The starting design is an 88-residue helical minibinder set against an HTH hxlR-type domain-containing protein from the Bacteroidota/Chlorobiota group. All structures and binding outcomes here are predictions from modeled complexes, not measurements.

Target sequence: MFVCSPETCPVTYTTSIIGGRWKPIIIYLISEGICRFGDMQRSMPLITKTMLTQELRDLERNGIIHRQVFAEIPPRVEYSLTDWGKKTLPVLQAMAVWGNEFRAKQ

Starting binder: MSEEERVNRRLRERGLEMYESIMGLLRELIAYVRENHSPADLRLVEDLARNLDDWFVPRYENNELDPDSEAVLQVYLDRAQEYRRRFQ

The predicted pose of the binder on its target:
């Protein structure tokens, strides 16, 4: 008998941290060097500032990304992947491979 | 008014408030430094004011302020206060 719960299933746990509509896209953008709020928003024209703010806070709270203020002139704020954030990339890539193959058969 | 429009309005209002406070401080400091310090010191303070203006005005006019803009403005404020401590 196979018994699972969200608290014990590693896949469900993973999706609670990096899943959803926007978090995978945000992680990918940061990995490609698109790491400022405005640049991310322009790369995701359907996201609102409210949504992007909440997604970034969630990822930061869970230790996936790090926010840094660079106090040069002109100043900038950048987001980067933590060590654990970088480890999500192979997971997301595997999901992308499966998704592309599945979509191609539909 | 949509929630996004309300957020944008708040960001613009907060940004303008900070910008005006910082520029007010810088204008007073420029006047003081012009009378009491070297041309190189004056250029330092004037360059900060110009850089802030170049950063802020296009973003305000184009509705491009975002939640990280306050952190940027705080850096400008911190630098202006550092100069005030140095020259006054």
């Amino acid at each position: 008998m196979f018994v699972c719960s969200p608290e014990t299933c590693p896949v469900t746990y993973t999706t609670s941290i990096i899943g959803g509509r926007w978090k995978p896209i945000i992680i990918y953008l940061i990995s490609e060097g698109i790491c400022r709020f405005g640049d991310m928003q322009r790369s995701m024209p359907l996201i609102t500032k409210t949504m992007l703010t909440q997604e970034l806070r969630d990822l930061e709270r869970n230790g996936i990304i790090h926010r840094q203020v660079f106090a040069e002139i002109p100043p900038r704020v950048e987001y980067s992947l933590t060590d654990w954030g970088k480890k999500t990339l192979p997971v997301l890539q595997a999901m992308a491979v499966w998704g592309n193959e599945f979509r191609a058969k539909q | 008014m949509s929630e996004e429009e309300r957020v944008n309005r708040r960001l613009r209002e907060r940004g303008l408030e900070m910008y005006e406070s910082i520029m007010g401080l810088l204008r007073e400091l420029i006047a003081y430094v012009r009378e009491n310090h070297s041309p190189a010191d004056l250029r330092l303070v004037e360059d900060l004011a110009r850089n802030l203006d170049d950063w802020f005005v296009p973003r305000y006019e184009n509705n491009e302020l975002d939640p990280d803009s306050e952190a940027v403005l705080q850096v400008y404020l911190d630098r202006a206060q550092e100069y005030r401590r140095r020259f006054q």

The binder's first helix lies against the target's Thr48 and Lys49. Its second and third helices meet the target loop running from Ala71 to Pro75. The binder loop joining those two helices touches the target's Phe37 and Lys49, and the start of the third helix reaches the strand residues Arg67, Val77 and Tyr79. Each mutant is made from the parent sequence, the best design up to that point, and every substitution is in the binder.

## Positions 66 and 72

The first mutant changes aspartate 66 to tryptophan and valine 72 to threonine. Loop residue Asp66 rests against the target's Phe37, and Val72, in the third helix, against its Pro75.

This variant is predicted to be a weaker binder than the parent sequence. It docks differently, with Thr72 still on Pro75 but Trp66 making no lasting contact. The bulky indole may not fit, or a hydroxyl may suit the proline ring less than a methyl does.

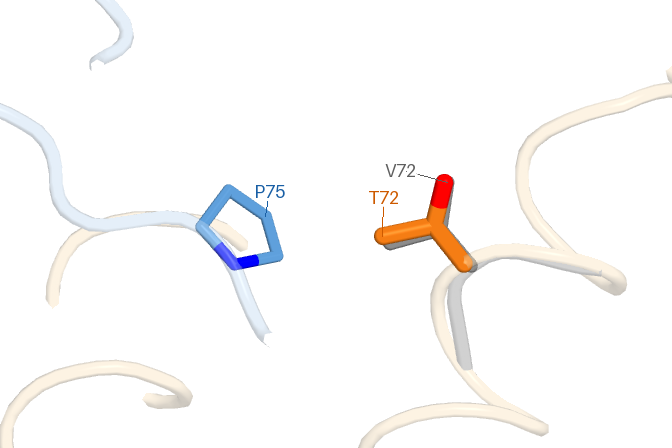
Valine 72 to threonine beside Pro75, with the old binder overlaid on the new pose; in the close-ups, old side chains are gray, new ones orange and target residues blue. Dashes in these pictures mark polar contacts in a single prediction; the text goes by what most predictions agree on, which may be fewer bonds.

## Positions 11 and 51

Leucine 11 is changed to alanine and asparagine 51 to phenylalanine. Leu11, in the first helix, leans on the target's Lys49, while Asn51, in the second, meets its Ile73 and Pro74.

With both in place, predicted engagement of the target is far worse. No reliable arrangement of the complex emerges. Lost leucine bulk and crowding by the phenyl ring are both plausible causes.

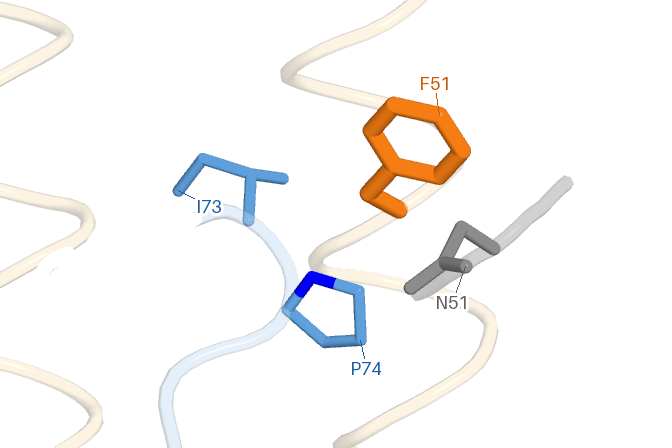
Asparagine 51 to phenylalanine, with the target's Ile73 and Pro74.

## Position 4

Glutamate 4 becomes aspartate. This first-helix residue lies against the target's Thr48 and Lys49 and hydrogen-bonds to the Lys49 backbone.

The substitution is essentially neutral for predicted binding, and the parent sequence stays. Asp4 touches only Thr48. The backbone hydrogen bond thus seems dispensable here, perhaps because the negative charge remains near the lysine.

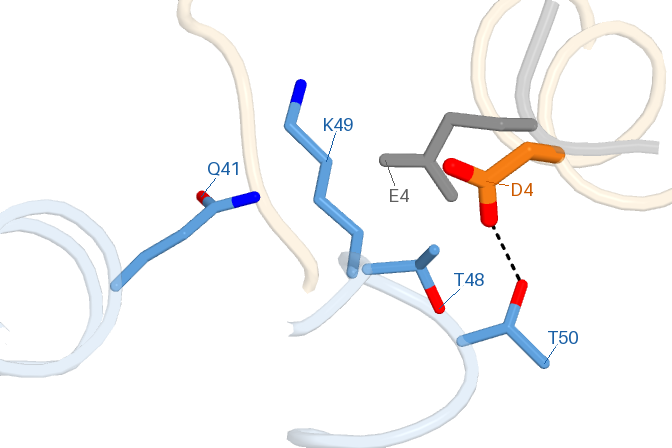
Glutamate 4 to aspartate, with the target's Gln41, Thr48, Lys49 and Thr50.

## Position 68

Aspartate 68 becomes glutamine. From the start of the third helix, Asp68 forms a salt bridge with the target's Arg67, hydrogen-bonds to Tyr79, and fits against Val77 and Tyr79.

The Gln68 binder is a weaker predicted hit than the parent sequence. Its pose changes, and the glutamine finds no steady partner. A longer, neutral amide cannot form the salt bridge, which suggests that the short carboxylate helps to position the binder.

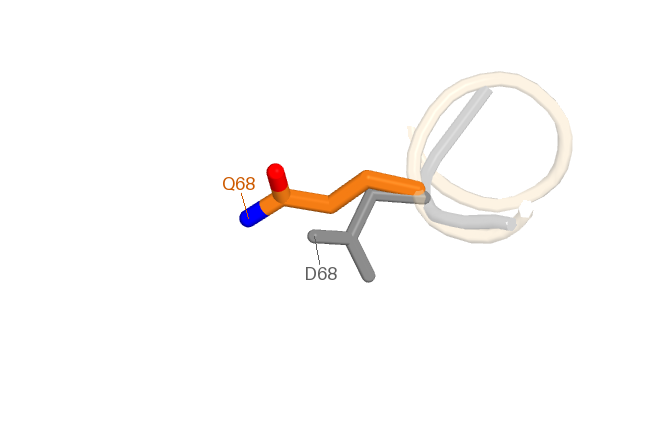
Aspartate 68 to glutamine, with the old binder overlaid on the new pose and no target residue near enough to draw.

## Positions 3 and 4

Glutamate 3 is changed to methionine and glutamate 4 to phenylalanine. Glu3 only grazes the target's Thr50, while Glu4 holds its contacts with Thr48 and Lys49.

Predicted affinity falls sharply, and the model cannot place the binder with confidence. Replacing both acids with hydrophobic groups probably suits this polar, positively charged patch poorly, though neither substitution can be blamed individually.

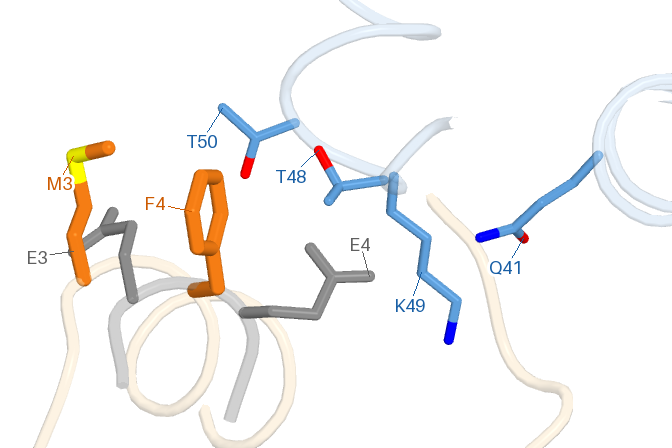
Glutamate 3 to methionine and glutamate 4 to phenylalanine, overlaid on the parent pose beside the target's Gln41, Thr48, Lys49 and Thr50.

## Positions 3 and 67

This mutant changes glutamate 3 to threonine and proline 67 to isoleucine. Glu3 is at the fringe of the target's Thr50, and Pro67, in the binder loop, sits against its Phe37.

The modeled complex suggests that the pair tightens binding, and the mutant becomes the parent sequence. Thr3 remains peripheral, while Ile67 touches both Phe37 and Thr53. The binder's Asn63 also gains a backbone hydrogen bond to Lys49. Fuller nonpolar packing at 67 is a likely contributor, although the substitutions are not separated.

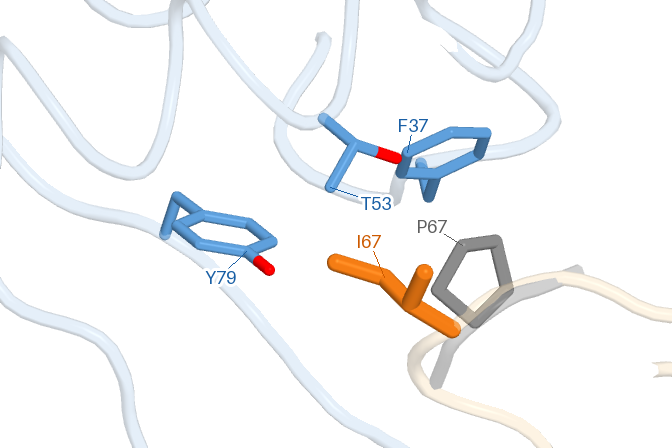
Proline 67 to isoleucine, with the target's Phe37, Thr53 and Tyr79.

## Positions 3 and 4 again

Threonine 3 is changed to serine and glutamate 4 to glutamine. Thr3 brushes the target's Thr50. In this parent, Glu4 contacts Thr48 and Lys49, and hydrogen-bonds to Thr50 and to the backbones of Lys49 and Thr50.

This variant is predicted to be a much weaker binder, with no dependable pose. Glutamine keeps glutamate's length but loses its charge. Since aspartate was tolerated earlier, the acid may matter more than the reach, though Ser3 could contribute.

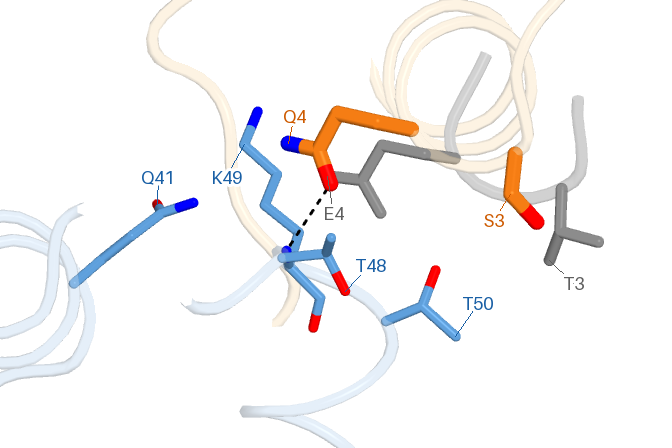
Threonine 3 to serine and glutamate 4 to glutamine, with the target's Gln41, Thr48, Lys49 and Thr50.

## Positions 11 and 66

Leucine 11 becomes glutamine and aspartate 66 becomes tyrosine. Leu11 now only skims the target's Lys49, and Asp66 lies against its Phe37.

With these in place, the target is engaged far less well in the prediction. The binder shifts, and neither new residue holds a contact. Like tryptophan, tyrosine fails to settle against Phe37. A polar residue at 11 may also disturb the binder's own packing.

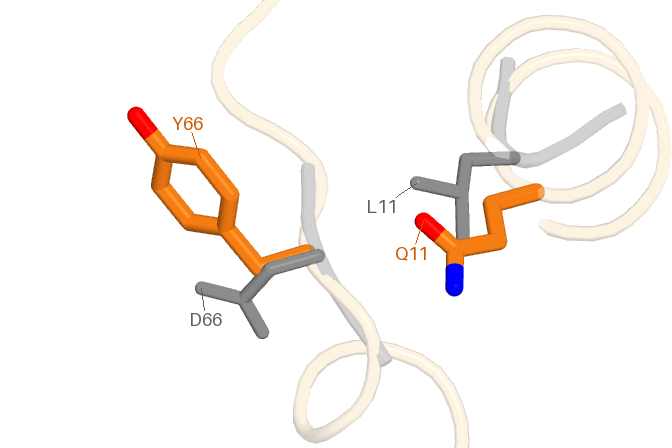
Leucine 11 to glutamine and aspartate 66 to tyrosine, with the old binder overlaid on the new pose and no target residue within drawing range.

## Position 72

Valine 72, whose partner on the target is Pro75, becomes isoleucine.

The substitution is a gain for predicted binding and is carried forward. Ile72 keeps Pro75 and extends to Arg76 and Val77 on the adjoining target strand. One added carbon apparently fills spare room while preserving valine's branched, nonpolar character.

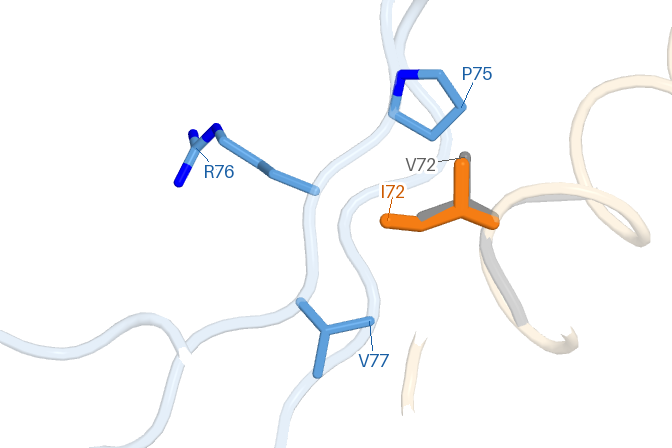
Valine 72 to isoleucine, with the target's Pro75, Arg76 and Val77.

## Positions 72 and 76

Isoleucine 72 returns to valine, and tyrosine 76 becomes arginine. Ile72 spans the target's Pro75, Arg76 and Val77. Tyr76, a helical turn away, covers its Ile73 and Pro75.

The resulting binder is a far weaker predicted hit, and its placement is uncertain. The previous parent docked with Val72 and otherwise differs only at 76, which points to the arginine. A flexible, charged chain is probably a poor replacement for a ring against this nonpolar loop.

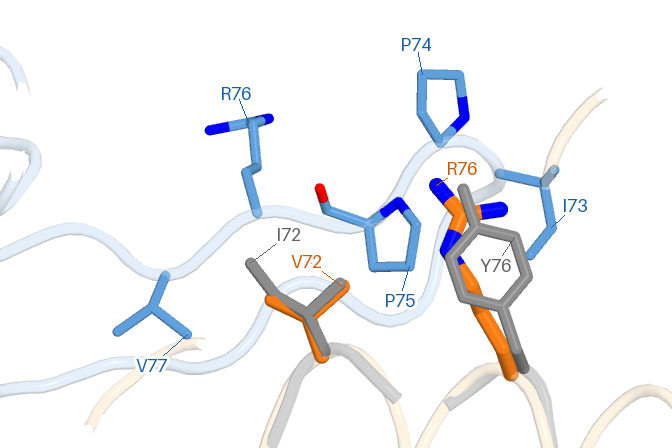
Isoleucine 72 to valine and tyrosine 76 to arginine, overlaid on the parent pose beside target residues Ile73 through Val77.

## Position 8

Asparagine 8, which hydrogen-bonds from the first helix to the target's Lys49, becomes glutamine.

Predicted affinity is diminished relative to the parent sequence. Gln8 keeps the hydrogen bond and even adds packing against the lysine, so the contacts do not explain the loss.

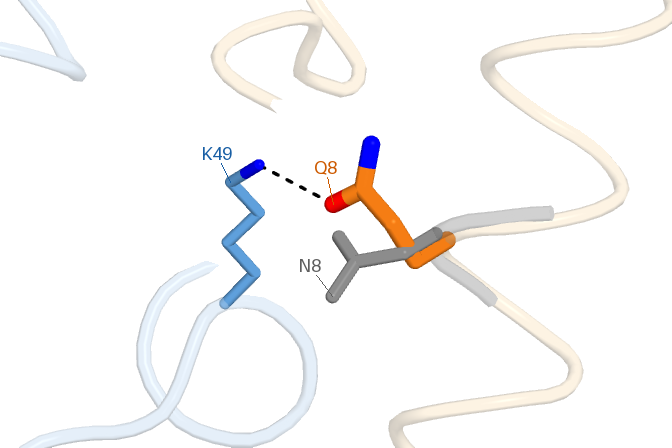
Asparagine 8 to glutamine, with the target's Lys49.

## Positions 11 and 79

Leucine 11 is changed to arginine and arginine 79 to lysine. Leu11 lightly touches the target's Lys49. Arg79, in the third helix, hydrogen-bonds to the backbone of the target's Ala71 and lies along Ile73.

Modeling suggests that the pair greatly loosens binding, leaving no trustworthy pose. Arg11 would bring positive charge near Lys49, and Lys79 lacks the guanidinium group's reach and hydrogen-bonding geometry. Either could be responsible.

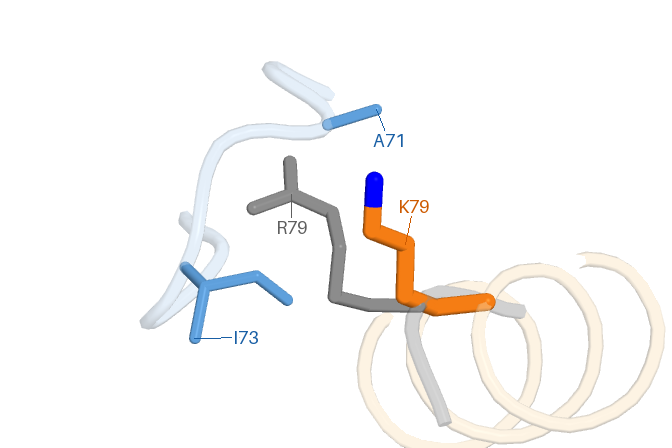
Arginine 79 to lysine, with the target's Ala71 and Ile73.

## Positions 48 and 75

Leucine 48 becomes tyrosine and valine 75 becomes leucine. Leu48, in the second helix, meets the target's Ile73, and Val75, in the third, meets its Ala71 and Pro75.

This variant is expected to bind much more weakly than the parent sequence, and no convincing complex forms. Both side chains grow, so together they may crowd the space that receives the target loop.

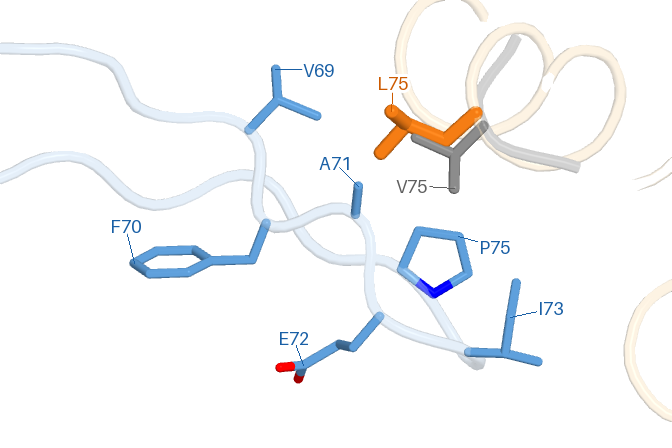
Valine 75 to leucine, overlaid on the parent pose beside target residues Val69 through Ile73 and Pro75.

## Positions 8 and 64

Asparagine 8 is changed to histidine and glutamate 64 to isoleucine. Asn8 hydrogen-bonds to the target's Lys49, which loop residue Glu64 only just reaches.

With this pair, modeled engagement is far worse, and the pose is unresolved. The mutant removes both an amide partner and a nearby negative charge from the lysine's surroundings, and either loss might matter.

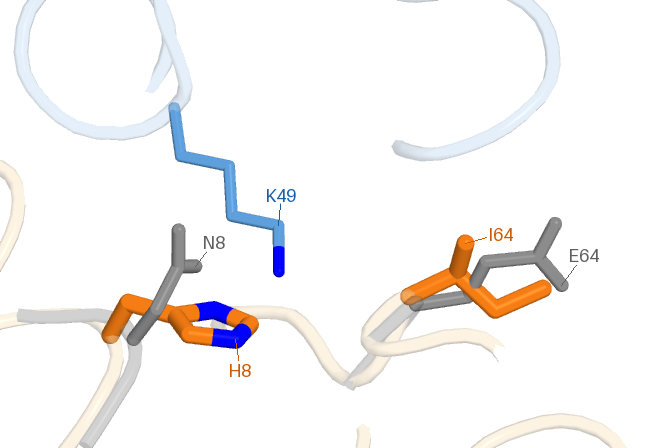
Asparagine 8 to histidine and glutamate 64 to isoleucine, with the target's Lys49.

## Position 7

Valine 7, a first-helix residue in slight contact with the target's Thr50, becomes glutamate.

The substitution makes little difference to predicted binding and is not retained. Glu7 is just as marginal a neighbor of Thr50, so the position probably lies too far out for its chemistry to count for much.

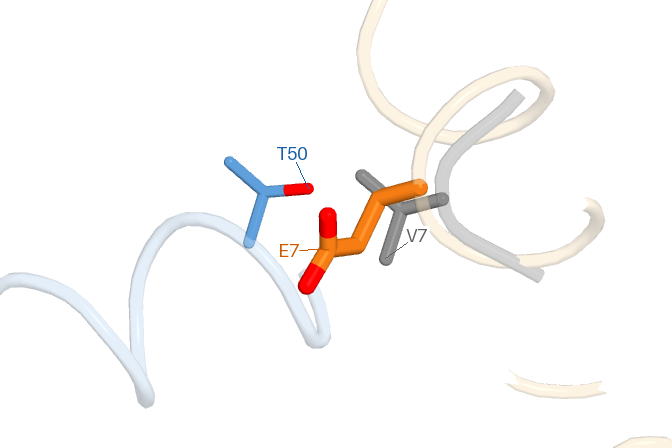
Valine 7 to glutamate, with the target's Thr50.

## Positions 11 and 65

Leucine 11 becomes isoleucine and leucine 65 becomes tryptophan. Leu11 grazes the target's Lys49, and loop residue Leu65 forms a backbone hydrogen bond to it.

This binder is a much weaker hit in the prediction. Trp65 preserves the backbone bond, but Ile11 has no steady contact and the binder's Asn8 loses its hydrogen bond to Lys49. Altered side-chain shapes may push the first helix out of register with the lysine.

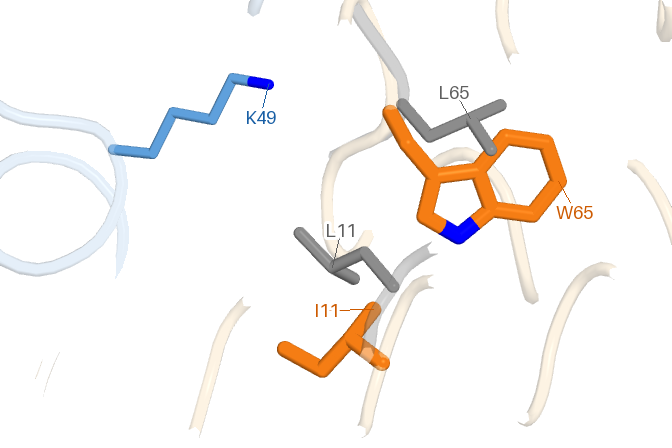
Leucine 11 to isoleucine and leucine 65 to tryptophan, with the target's Lys49.

## Positions 63 and 68

Asparagine 63 is changed to serine and aspartate 68 to asparagine. Asn63 makes a backbone hydrogen bond to the target's Lys49. Asp68 pairs with its Arg67 and contacts Val77 and Tyr79.

Computed affinity drops below that of the parent sequence. Ser63 keeps the backbone bond. Asn68 still touches Val77 and hydrogen-bonds to Arg67 and Tyr79, but the salt bridge is gone, and the binder's Ile72 loses Arg76. Together with the glutamine result, this suggests that position 68 needs its charge.

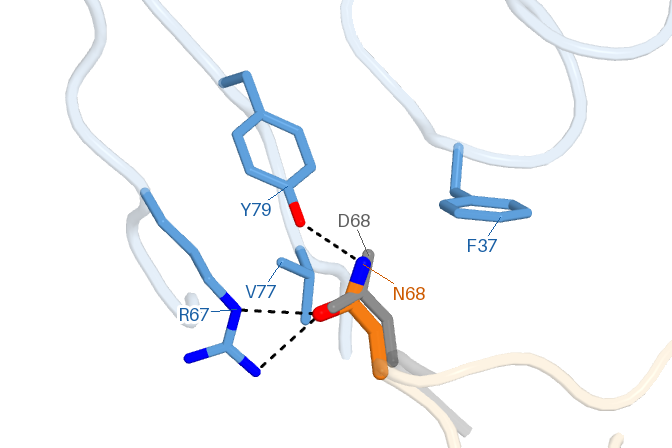
Aspartate 68 to asparagine, with the target's Phe37, Arg67, Val77 and Tyr79.

## Position 67

Isoleucine 67, lodged against the target's Phe37 and Thr53, becomes glutamate.

The modeled complex suggests that this loosens binding. Glu67 keeps Thr53 and gains a salt bridge to the target's Arg57, but it leaves Phe37, and the binder's Ile72 again loses Arg76. An ion pair, which must compete with water, apparently cannot repay the lost packing.

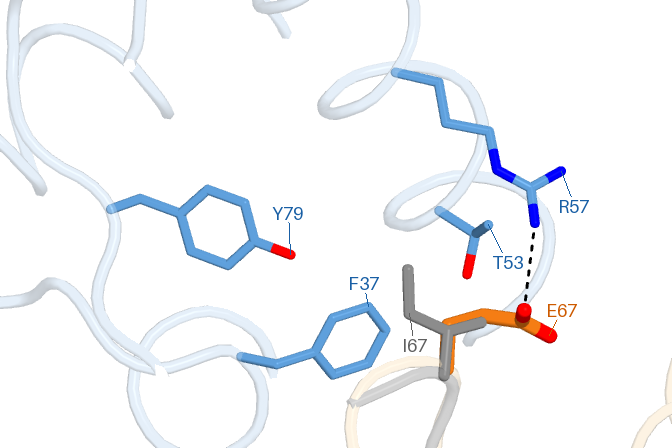
Isoleucine 67 to glutamate, with the target's Phe37, Thr53, Arg57 and Tyr79.

## Positions 61 and 67

Glutamate 61 is changed to arginine and isoleucine 67 to methionine. Glu61, in the second helix, has no regular target partner, while Ile67 contacts Phe37 and Thr53.

This variant is predicted to be a stronger binder than the parent sequence, and both substitutions are kept. Arg61 also stays clear of the target, and Met67 has the same partners as isoleucine, so the contacts do not account for the gain. Flexible methionine may fit more closely, or Arg61 may act indirectly.

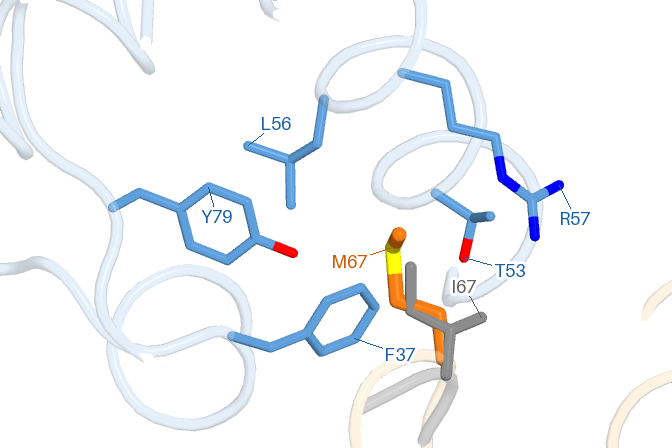
Isoleucine 67 to methionine, with the target's Phe37, Thr53, Leu56, Arg57 and Tyr79.

## What the target asks of a binder

The last mutant is the best overall. It carries Thr3, Arg61, Met67 and Ile72, has a confidently modeled interface, and is predicted to bind far better than the starting design.

Final binder: MSTEERVNRRLRERGLEMYESIMGLLRELIAYVRENHSPADLRLVEDLARNLDDWFVPRYRNNELDMDSEAILQVYLDRAQEYRRRFQ

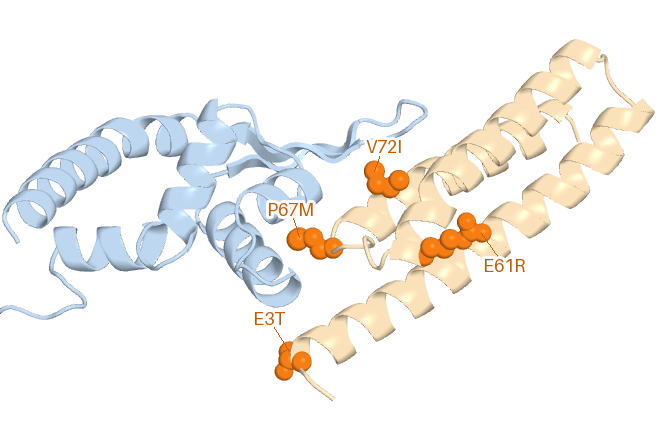
The final complex, with the target pale blue, the binder pale orange and the side chains that differ from the start as orange spheres.

The predictions favor a nonpolar surface around the target's Ala71 to Pro75 loop, supplied by the binder's Leu48, Ile72, Val75 and Tyr76, with Asn51 and Arg79 alongside. Isoleucine is preferred to valine at 72. They also favor a hydrophobic side chain at binder position 67, methionine or isoleucine, covering the target's Phe37 and Thr53.

The preferred polar contacts are specific. The binder's Asp68 supplies a short acid for the target's Arg67 and Tyr79. Around the target's Lys49, the models favor an acid at binder position 4, asparagine at 8, and backbone hydrogen bonds from 63 and 65.

The predictions argue against neutralizing position 68, placing charge at 76, or trading the packing at 67 for a salt bridge. Removing the acid at 4, replacing Leu11, and adding bulk at 48, 51, 65, 66 or 75 also appear risky, though that evidence comes only from paired substitutions.